Scientist: This site on limonene-1,2-epoxide hydrolase mixes oily phenylalanines and prolines with charged side chains and loop backbone. How does a 90-residue minibinder cover the nonpolar surface while accommodating the polar groups?

The target is: MSTDPTKTAMTFFGHWNTGHIDEAIAMLSEVVLYDNVPFPNIVGRENVRKFHRDFGIGTTFTVDWTVTQIAAAGNVVLNERLDVFLHEGGGKIILPVMGTLTVVEGAITVWRDYFDPSDFNRQLALIGK

The starting binder is: GGGDLSGLTPEELEAYIEDLRRQIRETKQQIAKAAAEVAELERQVKNTPPGSPERKKLERQLKKKKSQRDLLKIKLIFLEMQLARAIRHQ

The two are predicted to dock like this:
């Protein structure tokens, strides 16, 4: 497996984008720090799995988290994305995200995303109408 | 936005928390209503002949109402996470 953290990041989002959720979760350290900055931190790979299951990823939503810019600073991958959440009824949430991934020995140890939660909430409400 | 609470006065933060609490209460009420409607539609589906046009119409309505209920549950998760963050910021 490549030691290139950028390739690790692209593989990670690829798994989410193809619905291979177990494969994506397997790339996380057992004690990963999952930091959705507007929210409290979540620690632990199995807690991250639970969060995404509860949020309906793979059921209520499928996703297309497209990396638009990417660069590595050592083992930290800076990544700008346009995250699409496709609702099962056909509506979409389109959320700009700026993130970092820390990769140590092929495992993601920190997954940090910056985004506007009010933007997400507004679009979520439009789907529900 | 709601992610950067450091720019709020204590009064603004308290107002934000109260608004989140209001939205959570309303969303919980909407979930309870949607759940009751799902249960009623499930009963109606069970009481119609398999394969009938009426049952197919009810099944489409049931699927739509379940989807609405599930979306409200996701909204609740989001609001509760925002509230938890806002309370820790106090």
């Amino acid at each position: 497996m490549s030691t290139d953290p950028t390739k690790t990041a692209m593989t990670f989002f690829g798994h989410w984008n193809t619905g291979h959720i177990d494969e994506a979760i397997a790339m996380l350290s057992e004690v990963v720090l999952y930091d959705n900055v507007p929210f409290p931190n979540i620690v632990g790979r199995e807690n991250v799995r639970k969060f995404h299951r509860d949020f309906g990823i793979g059921t209520t939503f499928t996703v297309d988290w497209t990396v638009t810019q990417i660069a590595a600073a050592g083992n930290v991958v800076l990544n700008e994305r346009l995250d699409v959440f496709l609702h099962e009824g056909g509506g979409k949430i389109i959320l700009p995200v700026m993130g970092t991934l820390t990769v140590v020995e092929g495992a993601i140890t920190v997954w940090r995303d910056y985004f506007d939660p009010s933007d997400f909430n507004r679009q979520l409400a439009l789907i529900g109408k | 936005g709601g992610g950067d609470l450091s720019g709020l006065t204590p009064e603004e933060l308290e107002a934000y928390i109260e608004d989140l609490r209001r939205q959570i209460r309303e969303t919980k009420q909407q979930i309870a209503k949607a759940a009751a409607e799902v249960a009623e539609l499930e009963r109606q589906v069970k009481n119609t002949p398999p394969g009938s046009p009426e049952r197919k119409k009810l099944e489409r309505q049931l699927k739509k109402k379940k989807s609405q209920r599930d979306l409200l549950k996701i909204k609740l998760i989001f609001l509760e996470m925002q509230l938890a963050r806002a309370i820790r910021h106090q």

Colleague: None of these binders has been made or assayed, so structures and outcomes alike are computed. Each candidate is compared with the reference, the best design so far.

Scientist: Binder A84, on the second helix, rests against target P40. Is A84->L worth synthesizing for tighter binding?

Colleague: Probably not; predicted binding looks unchanged. Leucine meets the same proline, so its extra bulk seems to add little. Alanine stays.

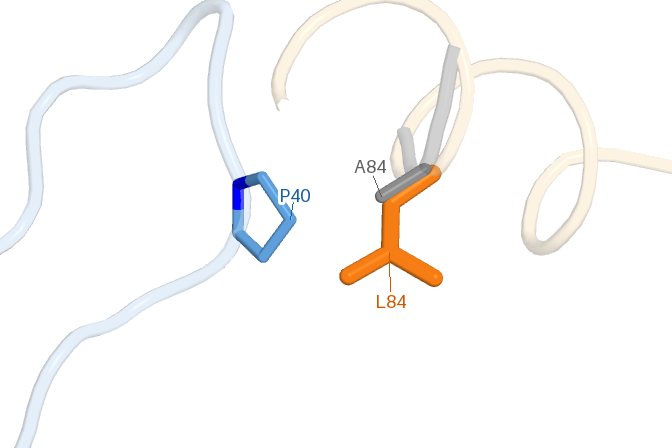
A84->L beside target P40, with the old side chain gray, the new one orange and target residues blue. Throughout, dashed lines are the polar contacts of just the one model drawn; only those that persist from model to model count as bonds in the text.

Scientist: Binder R85 lies against target P38 and F39 and hydrogen-bonds to the V37 backbone. Would R85->Q strengthen the grip?

Colleague: Yes, modelled binding strengthens, making this the reference. Glutamine gives up that hydrogen bond but contacts target P38, F39 and P40. A shorter, neutral side chain may suit this largely nonpolar loop.

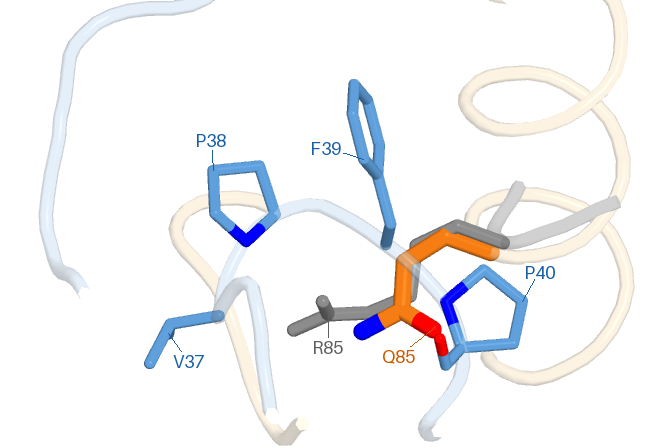
R85->Q with target V37, P38, F39 and P40.

Scientist: Binder S67 hydrogen-bonds to target E88, and binder L71 touches target H87 and I127. Binder F78 meets target F39, F55, P117, F120 and N121, while binder M81 also touches F39. True or false: S67->T/L71->V/F78->Y/M81->L changes binding very little.

Colleague: False; predicted binding improves, and all four carry forward. The pose shifts, placing threonine against target H87 and I127, and valine against L124, I127 and G128. Tyrosine sits among target F39, F51 and F120, and leucine reaches P40, I42 and F51. The helix may fit the nonpolar surface better, though no single substitution can be credited.

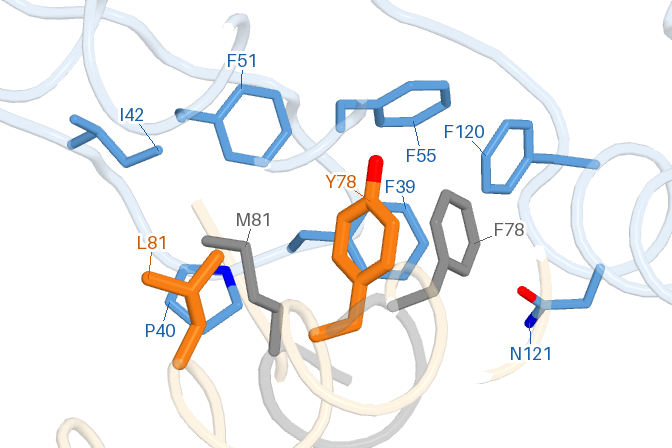
F78->Y/M81->L with target F39, P40, I42, F51, F55, F120 and N121.

Scientist: Binder K64 grazes target K129, and binder Q85 now rests on target P40. Which binds more strongly, K64->R/Q85->M or the reference?

Colleague: The reference, by prediction. Arginine hydrogen-bonds to the target K129 backbone and methionine keeps the proline contact, so the contacts don't explain the loss.

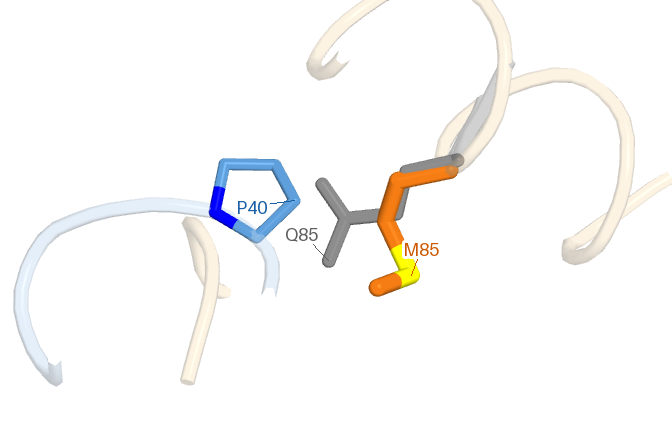
Q85->M beside target P40.

Scientist: Binder D70 touches target T60 and hydrogen-bonds to H87, near the like-charged E88. Binder Y78 sits among three target phenylalanines. Is D70->Y/Y78->F worth making?

Colleague: No, it is expected to bind far worse. The new tyrosine hydrogen-bonds to target T60 and the F55 and G56 backbone, and phenylalanine keeps the aromatic neighbors. But the bond to target H87 disappears, and binder K63, I74 and I77 each lose contact with a partner. The bulky ring at 70 may disturb nearby packing.

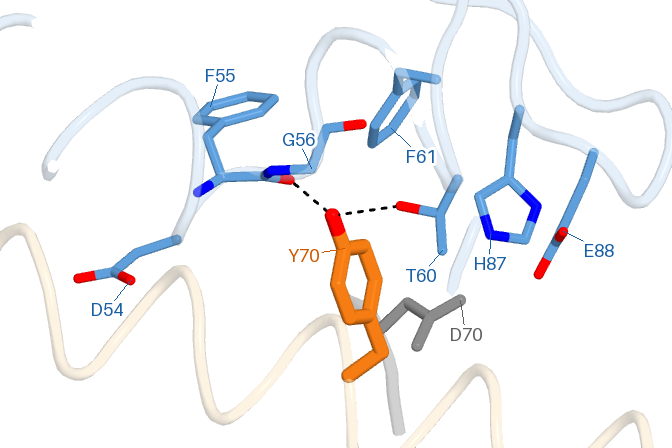
D70->Y with target F55, G56, T60, F61, H87 and E88.

Scientist: Binder A35, on the first helix, has no lasting target contact, while binder Q82 touches target P40. Would A35->E/Q82->F tighten the grip?

Colleague: Yes, computed binding strengthens, and both enter the reference. Phenylalanine covers target F39 and P40, while glutamate makes no stable contact. Aromatic rings pack well against proline and each other, which is a plausible reason, although the substitutions aren't separated.

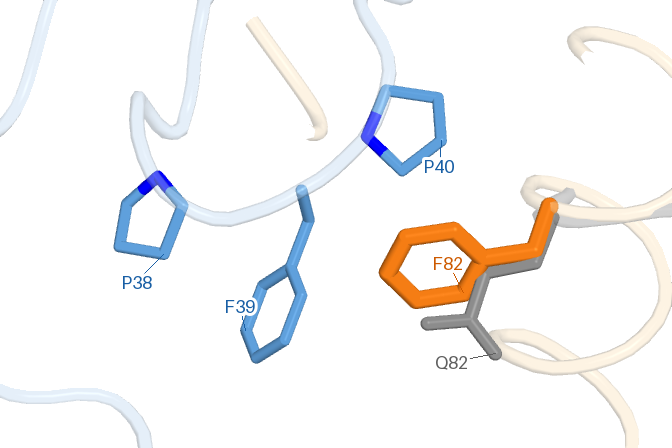
Q82->F with target P38, F39 and P40.

Scientist: Binder T67 contacts target H87 and I127; binder V71 contacts target L124, I127 and G128. True or false: T67->R/V71->L makes little difference.

Colleague: False; modelled binding deteriorates. Arginine adds hydrogen bonds to the backbone of target I127 and K129, and leucine additionally reaches A125. Those gains don't explain the decline; perhaps compact side chains seat better here.

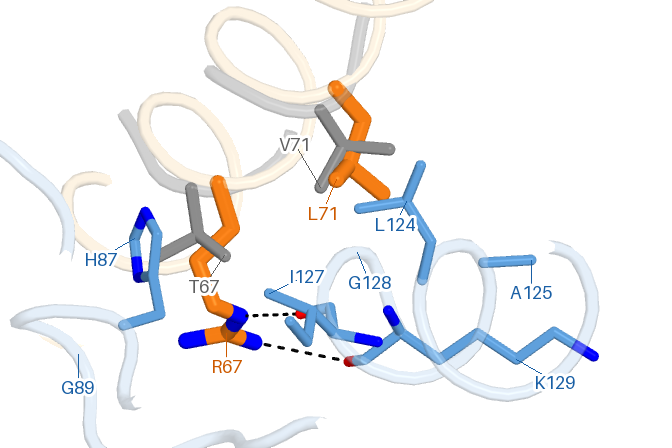
T67->R/V71->L with target H87, L124, A125, I127, G128 and K129.

Scientist: Binder V71 has those same partners, and binder L81 lies against target P40, I42 and F51. How does V71->L/L81->M rank against the reference?

Colleague: The reference is predicted to bind more strongly. Methionine keeps the same neighbors, while leucine at 71 loses target G128. Both candidates restoring that leucine fare worse, suggesting valine fits better, though neither isolates it.

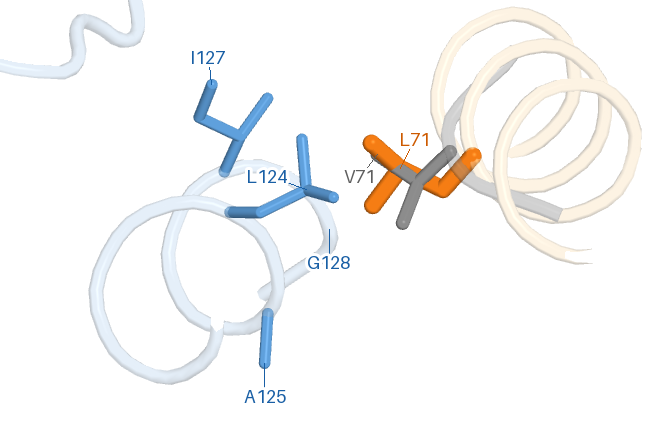
V71->L with target L124, A125, I127 and G128.

Scientist: The backbone of binder G1 hydrogen-bonds to target D35, F39 and N41. Binder K64 skims target K129, binder D70 bonds to target H87, and binder I74 nestles against target F55, F61 and L124. Is G1->S/K64->R/D70->Y/I74->T worth synthesizing?

Colleague: No, predicted binding is far worse. No reliable bound arrangement emerges, so there are no new contacts to interpret or use to assign blame.

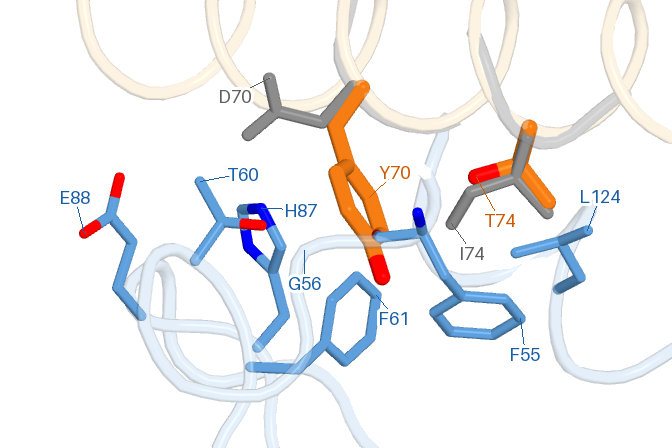
D70->Y/I74->T laid onto the reference pose, with target F55, T60, F61, H87 and L124.

Scientist: Binder Y78 now touches target F39, F51, F55 and F120. Would Y78->F alone strengthen the grip?

Colleague: No, computed binding stays roughly where it was, and tyrosine remains. Phenylalanine meets the same residues, suggesting that the ring matters more than its hydroxyl. This also points to D70->Y as the likely liability in their earlier pairing.

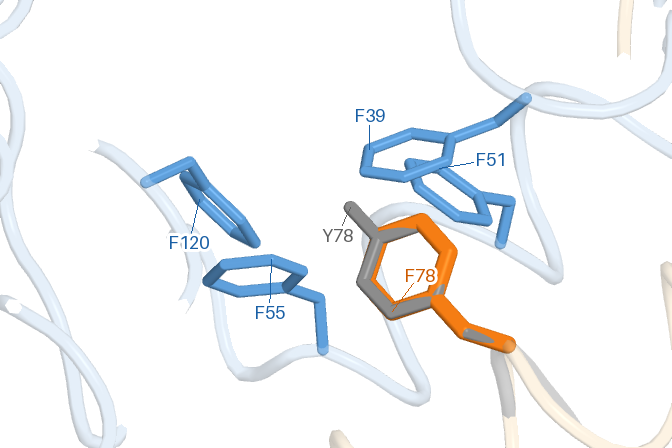
Y78->F among target F39, F51, F55 and F120.

Scientist: Binder I74 sits against target F55, F61 and L124. True or false: I74->V changes binding very little.

Colleague: True, as modelled, so isoleucine stays. Valine retains those partners. It is one carbon smaller but likewise nonpolar and branched at the beta carbon, next to the backbone, which may preserve the fit.

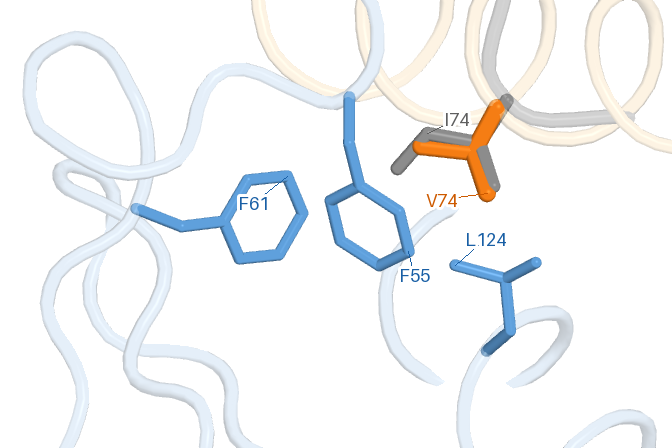
I74->V with target F55, F61 and L124.

Scientist: With isoleucine in that same patch, which ranks higher, I74->M or the reference?

Colleague: The reference, by a large predicted margin. Methionine touches the same residues, while binder G1 loses its backbone bond to target F39. Being nonpolar seems insufficient; a flexible, unbranched chain may have an unsuitable shape.

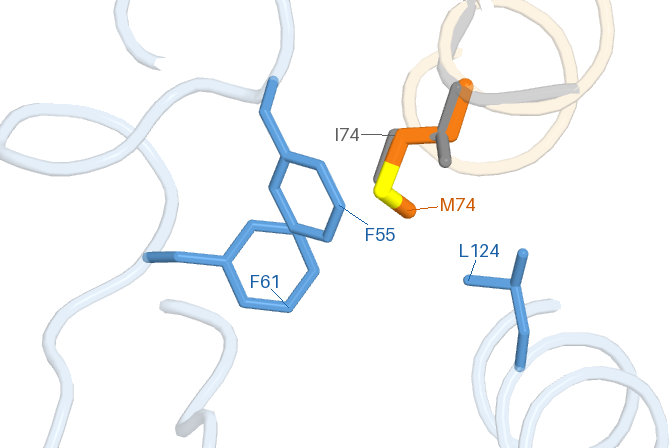
I74->M with target F55, F61 and L124.

Scientist: Binder I74 and Y78 occupy their neighboring patches, sharing target F55. Is I74->L/Y78->F worth making?

Colleague: No, it is expected to bind worse. Leucine adds target F120, while phenylalanine trades F51 and F55 for P117 and N121. Binder G1 again loses its bond to target F39. Since Y78->F alone looks neutral, moving the branch point at 74 probably upsets the packing.

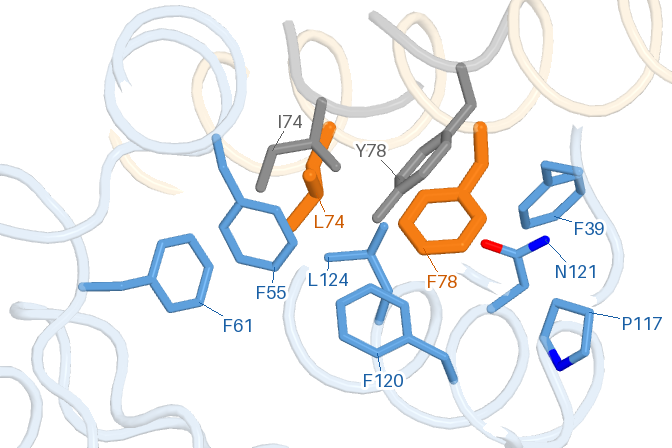
I74->L/Y78->F with target F39, F55, F61, P117, F120, N121 and L124.

Scientist: Binder D70 contacts target T60 and H87, close to E88, and binder F82 covers target F39 and P40. Would D70->T/F82->N strengthen the hold?

Colleague: No, it weakens the modelled grip. Threonine keeps the hydrogen bond to target H87 and exchanges T60 for F61, while asparagine retains only P40. Lost aromatic packing may outweigh any relief of charge repulsion.

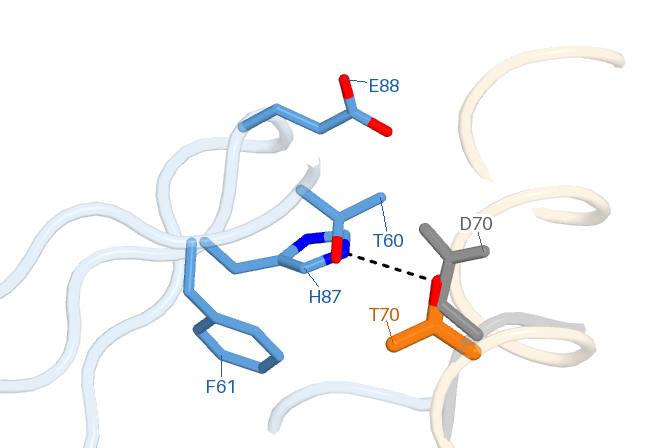
D70->T with target T60, F61, H87 and E88.

Scientist: Back at binder I74, against target F55, F61 and L124, true or false: I74->W has little effect.

Colleague: False; predicted binding deteriorates sharply. Tryptophan keeps those partners, reaches target F85 and F120, and hydrogen-bonds to the F55 backbone. Despite the added contacts, the ring is probably too bulky to let the helix sit well.

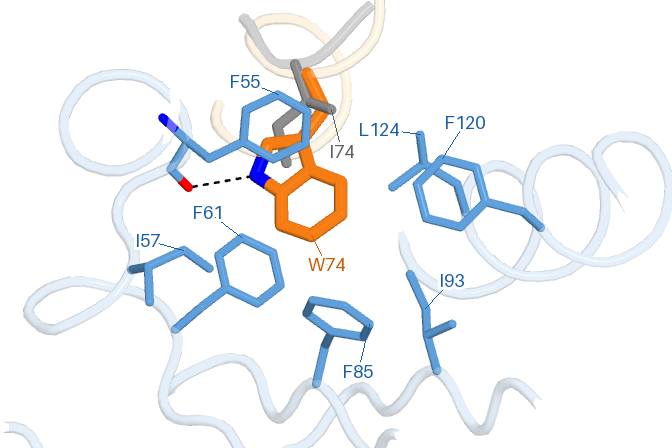
I74->W with target F55, F61, F85, F120 and L124.

Scientist: Binder G1 bonds to target D35, F39 and N41, and binder I77 touches target F51, D54 and F55. How does G1->I/I77->Y rank?

Colleague: The reference is computed to bind far more strongly. Residue 1 disengages, binder G2 loses its backbone bonds to target V37 and F39, and tyrosine loses target F55. Glycine's flexibility may let the tail pair with that loop, but either substitution could be responsible.

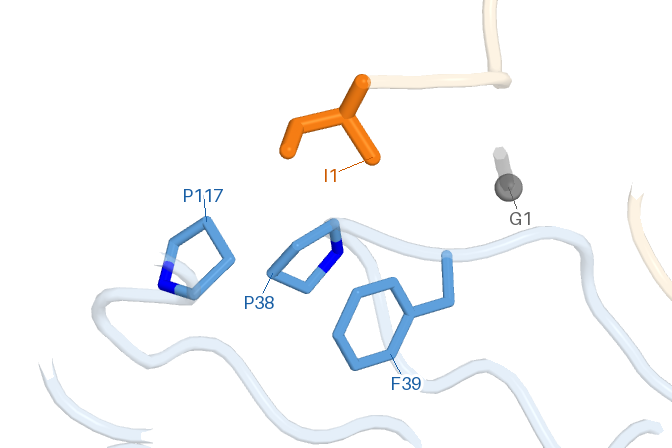
G1->I with target P38, F39 and P117, the old binder laid onto the new pose.

Scientist: Binder D70 bonds to target H87, binder I74 meets target F55, F61 and L124, and binder L81 and F82 share target P40. Is D70->E/I74->Y/L81->V/F82->Y worth synthesizing?

Colleague: No, expected binding is far worse, and the binder's placement is too uncertain to read contacts. A large ring at 74 is one suspect, given the tryptophan result.

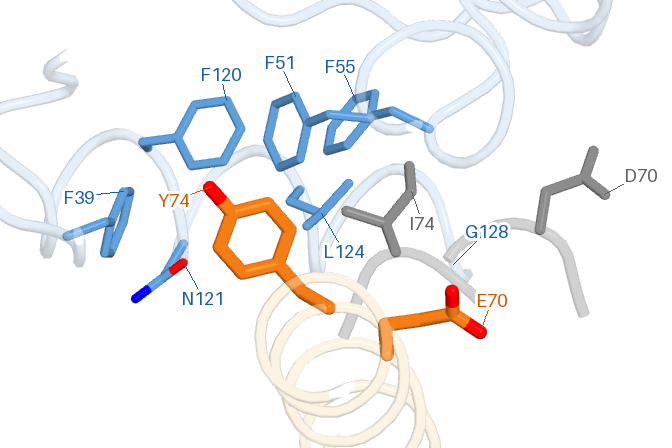
D70->E/I74->Y with target F39, F51, F55, F120 and L124.

Scientist: Binder I74 has those same partners, and binder F82 lies over target F39 and P40. Would I74->S/F82->V improve the grip?

Colleague: No, the predicted grip weakens greatly. Serine loses target F61, valine only brushes F39, and binder G1 loses its hydrogen bonds. Shrinking both side chains probably leaves nonpolar surface poorly covered.

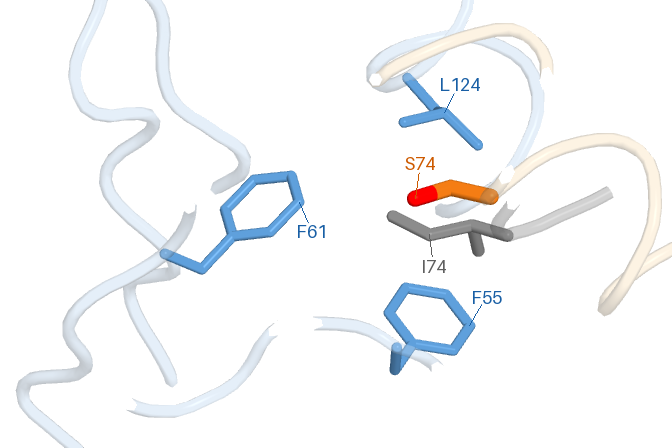
I74->S with target F55, F61 and L124.

Scientist: Which design comes out best overall?

Colleague: The one carrying A35->E/S67->T/L71->V/F78->Y/M81->L/Q82->F/R85->Q. It is predicted to bind far better than the start, with a confidently modelled interface.

Its sequence is: GGGDLSGLTPEELEAYIEDLRRQIRETKQQIAKAEAEVAELERQVKNTPPGSPERKKLERQLKKKKTQRDVLKIKLIYLELFLAQAIRHQ

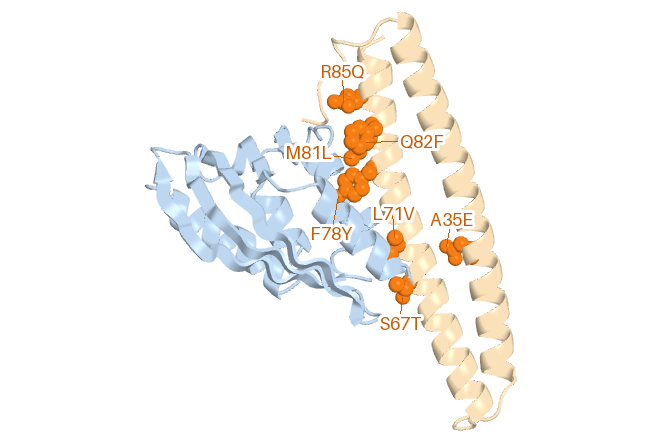
The final complex, with the target pale blue, the binder pale orange and side chains that differ from the start as orange spheres.

Scientist: What does this target want from a binder?

Colleague: The predictions favor a closely fitted, mostly nonpolar face on the binder's second helix. Position 74 suits isoleucine or valine, and 78 takes tyrosine or phenylalanine amid the target's aromatic rings. Binder I77, L81 and F82 extend that face toward the target's proline loop, where glutamine is preferred to arginine at 85. Compact T67 and V71 serve the other end, though their support, like that for L81 and F82, comes from combined substitutions.

The predictions also favor keeping binder D70 beside target H87, and the binder's first two glycines paired with the target loop. They disfavor long or bulky side chains at 74, and probably polar ones there, a ring at 70 and small residues at 82. Avoid adding bulk merely to gain contacts, since shape appears to matter more.